# Side-chain swaps in a minibinder against ferrous iron transport protein A

An arginine stood out among the leucines on one helix of the target, ferrous iron transport protein A from Cellvibrionales. Together with a neighbouring strand edge and a proline-containing loop, it formed the site for a 93-residue minibinder. All structures here were computed, and every verdict on binding came from assessing a predicted interface, not from measurement.

Target sequence: MPDTAESTDGPMTLRKLHQGRSGVVSHLTSELSEALATRLTDLGFRVGQRVHCIQQPGFGAPRVYRVNGSTYSLDNQLAEQVVLIDDSTS

Starting binder sequence: SEPLRRVKEAMRNWTLKVEKIEPGSYMVRVKVDGKPITVLASNVKSEEEFISDIAWGIFSLIFGKKAEFLSSKERREILELLSRFVREKLKQQ

In the starting model, the binder's third strand paired with the target's strand, through backbone hydrogen bonds from T38 and L40 to target T71 and S73. Binder E19 formed a salt bridge with the arginine, R39, while binder I21, S25 and M27 lay against the helix carrying it. The binder's second helix covered the loop around target P57 and P62. Each mutant was built on, and compared with, the best design so far.

## 1. V39S

Predicted binding was reduced by V39S. Binder V39, in the pairing strand, only grazed target S73, and serine did the same. Contacts shifted both ways elsewhere and offered no clear explanation. Valine favours strand conformations more than serine does, so the swap may have loosened the strand itself.

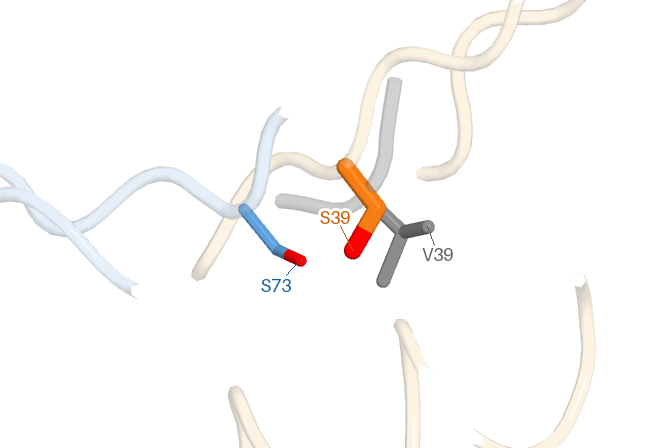
V39S beside target S73, with the old side chain in gray, the new one in orange and target residues in blue. Here and below, any dashes link polar atoms that lie close in one sampled model; the discussion ignores those that don't recur across predictions.

## 2. M27Q

The M27Q mutant ranked higher. On the binder's second strand, methionine had packed against target L43, whereas glutamine hydrogen-bonded to target R39. An amide oxygen is a good partner for arginine, and this bond plausibly outweighed the lost packing, including that of binder W56 on target F59. M27Q was carried forward.

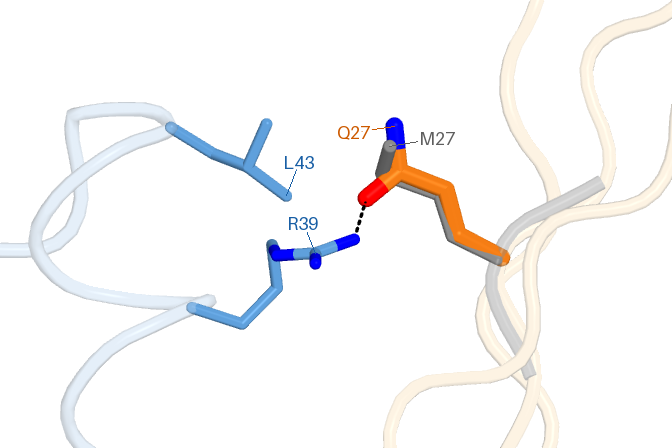
M27Q with target R39 and L43.

## 3. E22D

With E22D, the binder was predicted to bind more weakly. Both acids, at this position on the first strand, hydrogen-bonded to target S33, but only glutamate also packed against target A35. Aspartate is one methylene shorter and probably lacked the reach to do both.

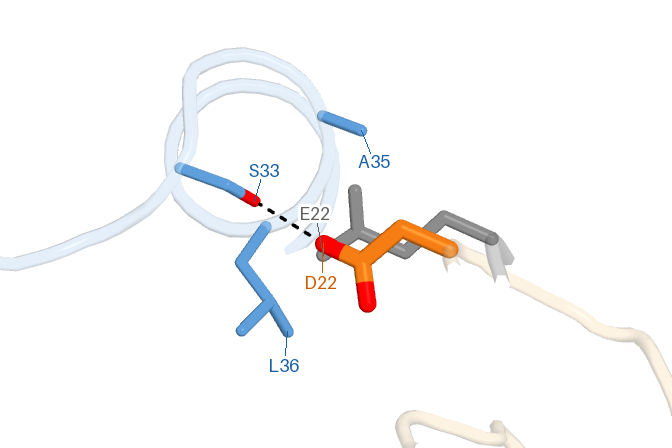
E22D with target S33, A35 and L36.

## 4. I21A+E22Q

I21A+E22Q came out far behind in the prediction. Binder I21 had rested on target A35, L36 and R39, but alanine made no lasting contact. Q22 lost the hold on target S33 and A35 and merely brushed R39. The bonds from binder E19 and Q27 to that arginine also disappeared. The grip on the target helix seemed to have loosened broadly, though the two swaps could not be judged separately.

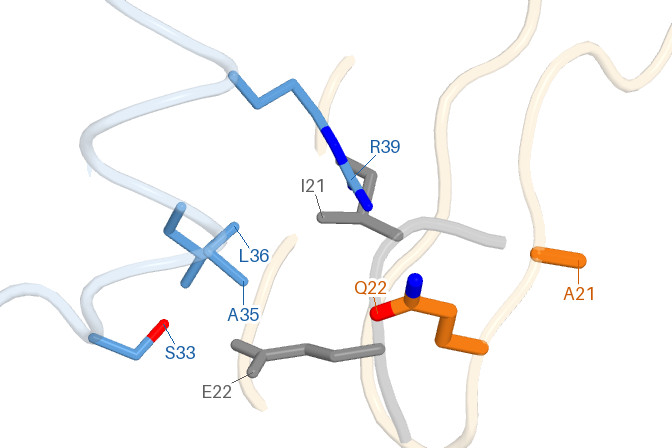
I21A+E22Q with target S33, A35, L36 and R39.

## 5. L61Q+G64E

L61Q+G64E left predicted binding essentially unchanged. In the binder's second helix, Q61 retained the leucine's packing on target V64 and added hydrogen bonds to target T71 and S73. In the following loop, E64 packed on target I54, where glycine had only skimmed the surface. However, the backbone bond from binder T38 to target T71 was lost, so gains and losses may have cancelled. Neither swap was kept.

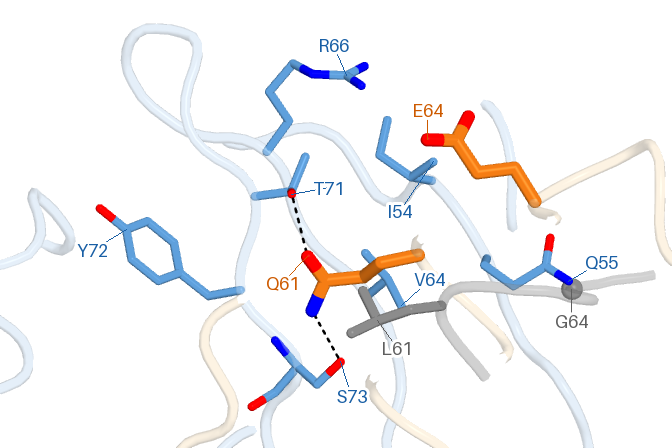
L61Q+G64E with target I54, Q55, V64, R66, T71, Y72 and S73.

## 6. V39Q+L40F

The V39Q+L40F mutant ranked far lower. Binder Q39 packed on target S73. Binder L40 had lain against target L43 and L74, while phenylalanine touched target R39, L40, L43 and L78 and kept the backbone pairing. The wider contacts did not explain the prediction. The ring may have fitted poorly, or the strand may have missed its valine.

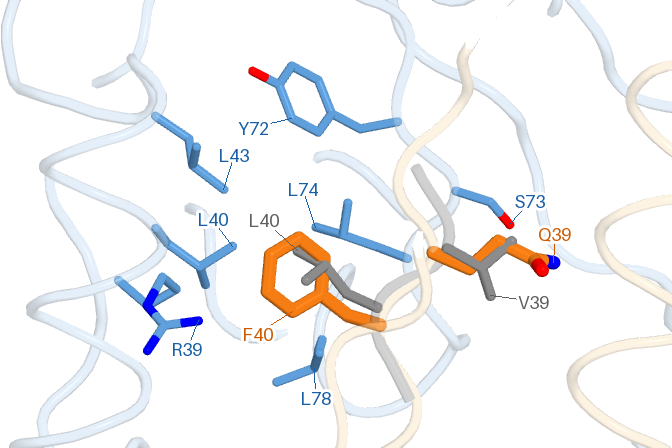
V39Q+L40F with target R39, L40, L43, Y72, S73, L74 and L78.

## 7. S25N+F59R

Predicted binding was improved by S25N+F59R. On the binder's second strand, N25 packed against target L36 as serine had. On its second helix, F59 had barely reached target P57, and arginine made no stable contact. Elsewhere, binder I37, V39 and L40 gained packing on target V64, S73 and L40, respectively, while binder I21 and S60 lost some contacts. The pairing strand may have settled more closely, but neither swap could be credited alone. Both joined M27Q in the best design so far.

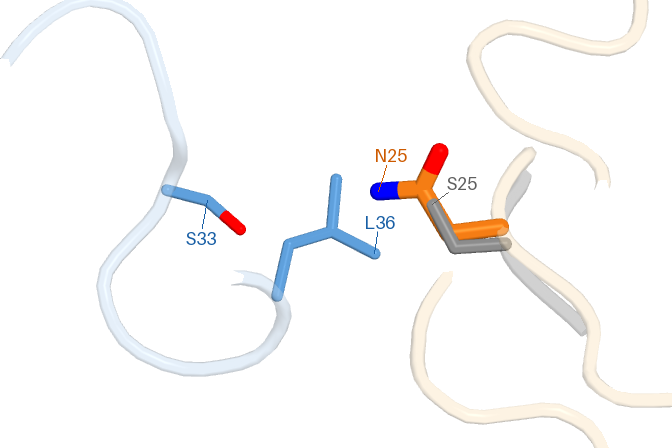
The S25N swap with target S33 and L36.

## 8. V39E

V39E was predicted to bind much more weakly. Glutamate packed on target S73, as binder V39 now did, but binder I37 lost its contact with target V64. Like serine and glutamine, glutamate lacks valine's branching next to the backbone, which again suggested a less stable strand.

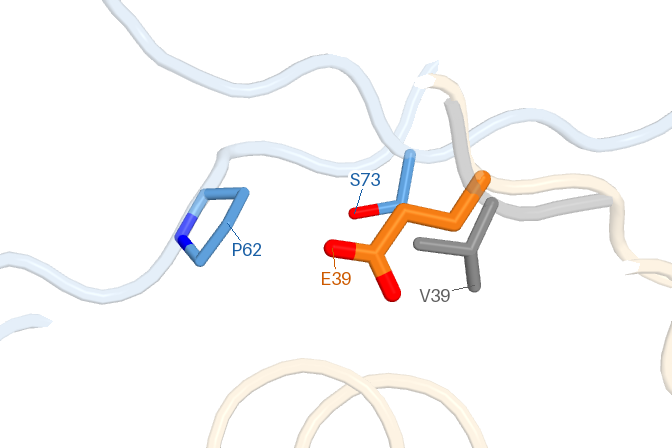
V39E with target P62 and S73.

## 9. V39S

Repeated on the updated binder, V39S fell far behind in the prediction. Serine only grazed target S73, and binder D53 and W56 lost their packing on target P62 and P57. The penalty exceeded the earlier one, perhaps because the valine now had a real contact to lose.

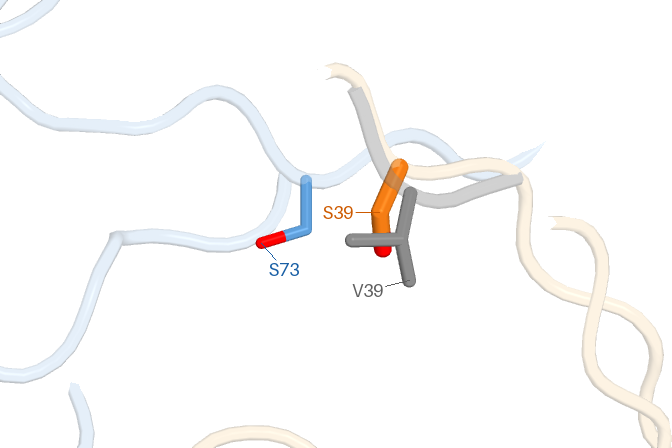
V39S with target S73.

## 10. Q27M+W56H

For Q27M+W56H, predicted binding was greatly reduced. Binder M27 packed on target R39 and L43 but lacked the glutamine's hydrogen bond. On the second helix, W56 had covered target P57 and A61, whereas the smaller histidine met only P62. Methionine had already ranked below glutamine at position 27, so the histidine's share of the loss was uncertain.

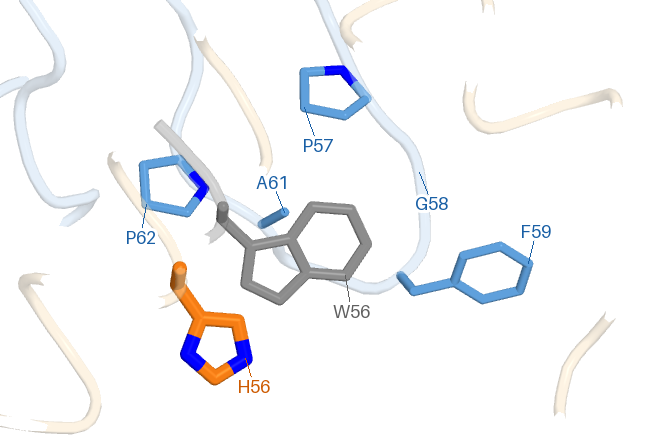
The W56H swap with target P57, G58, F59, A61 and P62.

## 11. I37V+L40V

I37V+L40V ranked far below the best design so far. Both swaps shortened side chains on the pairing strand. Binder I37 had touched target V64 and T71, and valine reached only T71. Binder L40 had nestled among target L40, L43, L74 and L78, and valine reached only the last two, also losing a backbone bond to target D75. Together they probably left the interface underpacked.

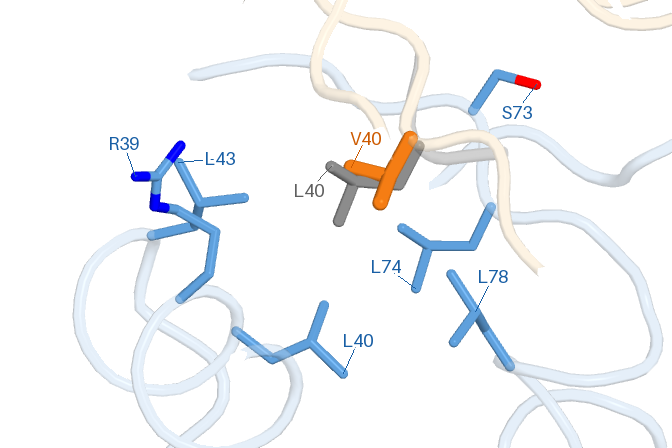
The binder's L40V swap with target R39, L40, L43, S73, L74 and L78.

## 12. L40A

The single binder swap L40A sharply reduced predicted binding. Alanine preserved the backbone hydrogen bonds to target S73 and D75 but gave up all packing in the leucine cluster. Strand pairing was apparently not enough without a side chain to fill this hydrophobic pocket.

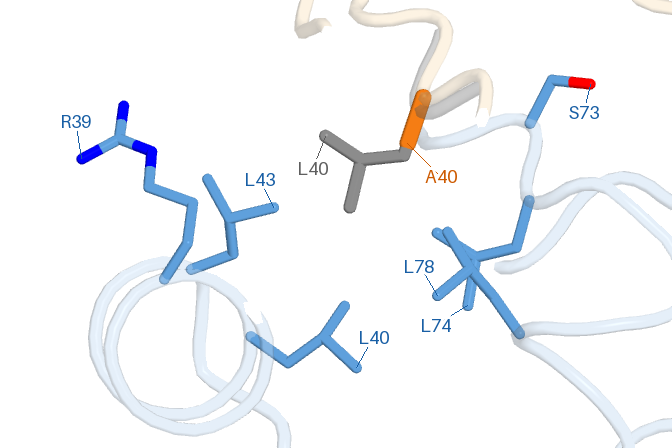
Binder L40A with target R39, L40, L43, S73, L74 and L78.

## 13. L40E

Binder L40E also ranked far lower. No reliable bound arrangement emerged, so new contacts could not be assigned. Burying a carboxylate among the target's leucines would mean stripping away its water with little in return, a likely cause.

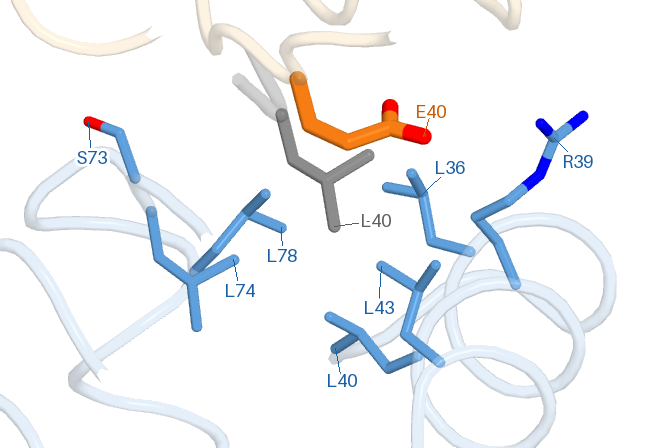
Binder L40E with target L36, R39, L40, L43, S73, L74 and L78.

## 14. L40K

With binder L40K, predicted binding was again much weaker, and the placement on the target was uncertain. Lysine has a long hydrocarbon stem but ends in a charge. Taken with the glutamate result, this suggested that the leucine pocket disfavoured charge of either sign.

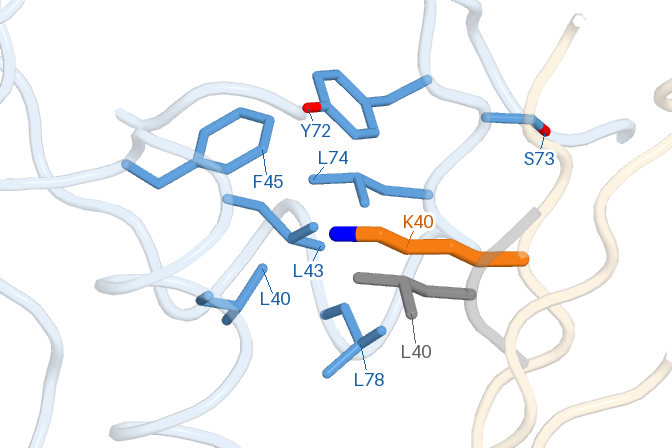
Binder L40K, laid onto the earlier design's pose, with target L40, L43, F45, Y72, S73, L74 and L78.

## 15. Q27N+L40A

The prediction put Q27N+L40A far behind, with no dependable model of the complex. L40A alone had still docked, so shortening binder Q27 may have removed a further support, its hydrogen bond to target R39. Asparagine was not tested by itself.

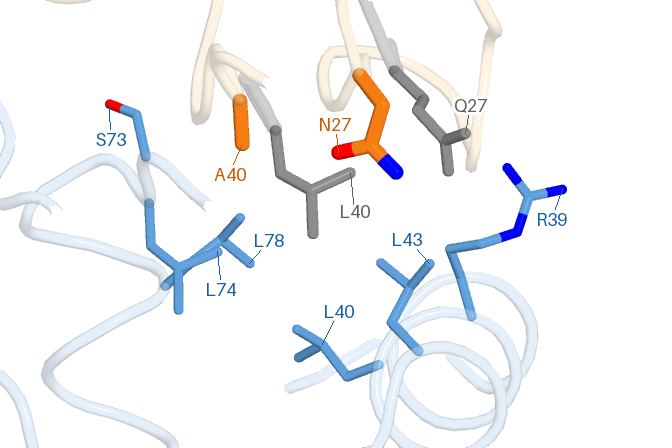
Binder Q27N+L40A, laid onto the earlier design's pose, with target R39, L40, L43, S73, L74 and L78.

## 16. S60A+I78A

Predicted binding dropped steeply with S60A+I78A. On the binder's second helix, A60 packed on target Q55 just as serine had. Position 78, on the fourth helix, made no sustained target contact either way. These contacts left the result unexplained. Removing the isoleucine may have disturbed the binder's own packing, since binder I37 and D53 lost contacts elsewhere.

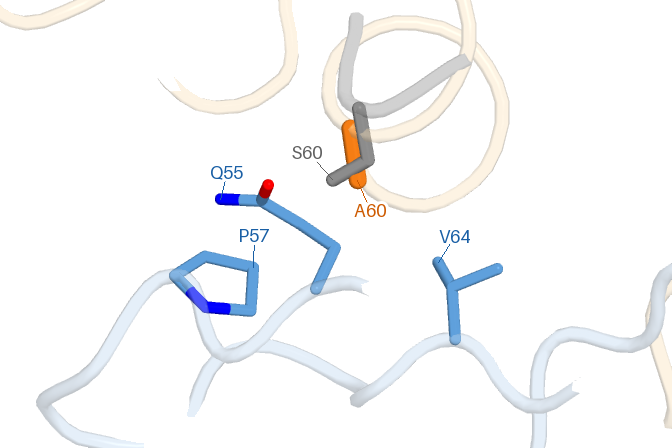
The S60A swap with target Q55, P57 and V64.

## 17. T38I+D53F

T38I+D53F was predicted to bind far more weakly. Binder I38 kept the threonine's backbone bonds and its packing on target Y72. On the second helix, F53 stayed against target P62 and replaced a close approach of like charges at target D75 with packing. This looked favourable, and the one contact lost elsewhere, binder I37 on target V64, hardly accounted for so large a drop.

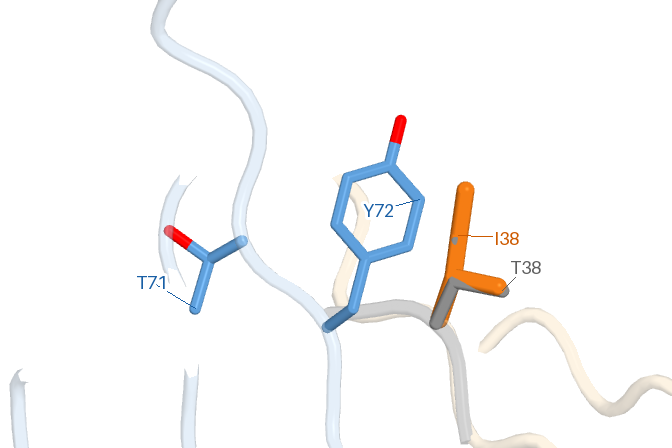
The T38I swap with target T71 and Y72.

## What the target wants from a binder

The best design overall was mutant 7, carrying S25N+M27Q+F59R. It ranked far above the starting binder, and its interface was predicted with confidence.

Final binder sequence: SEPLRRVKEAMRNWTLKVEKIEPGNYQVRVKVDGKPITVLASNVKSEEEFISDIAWGIRSLIFGKKAEFLSSKERREILELLSRFVREKLKQQ

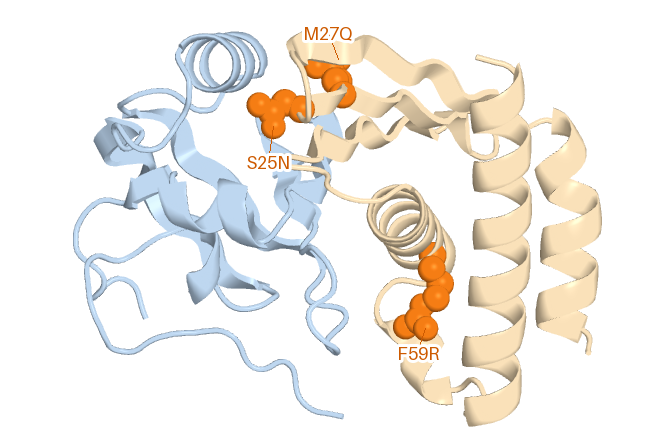
The final complex, with the target in pale blue, the binder in pale orange and side chains that differ from the start as orange spheres.

The predictions favoured a binder strand paired with target T71, S73 and D75, with leucine at binder position 40 filling the pocket of target L40, L43, L74 and L78. Next to it they favoured valine at 39, probably in part for strand stability.

Along the target helix, the preferred binder offered R39 both a salt bridge from E19 and a hydrogen bond from Q27, while E22 reached target S33. Binder I21, I37 and W56 supplied hydrophobic packing, although each was changed only alongside another swap. N25 and R59 were likewise supported only as a pair.

The swaps to avoid, according to the predictions, were alanine or a charge at binder position 40, polar replacements at 39, and shortening of E22. Extra contacts or the removal of an apparent charge repulsion did not, by themselves, signal tighter predicted binding.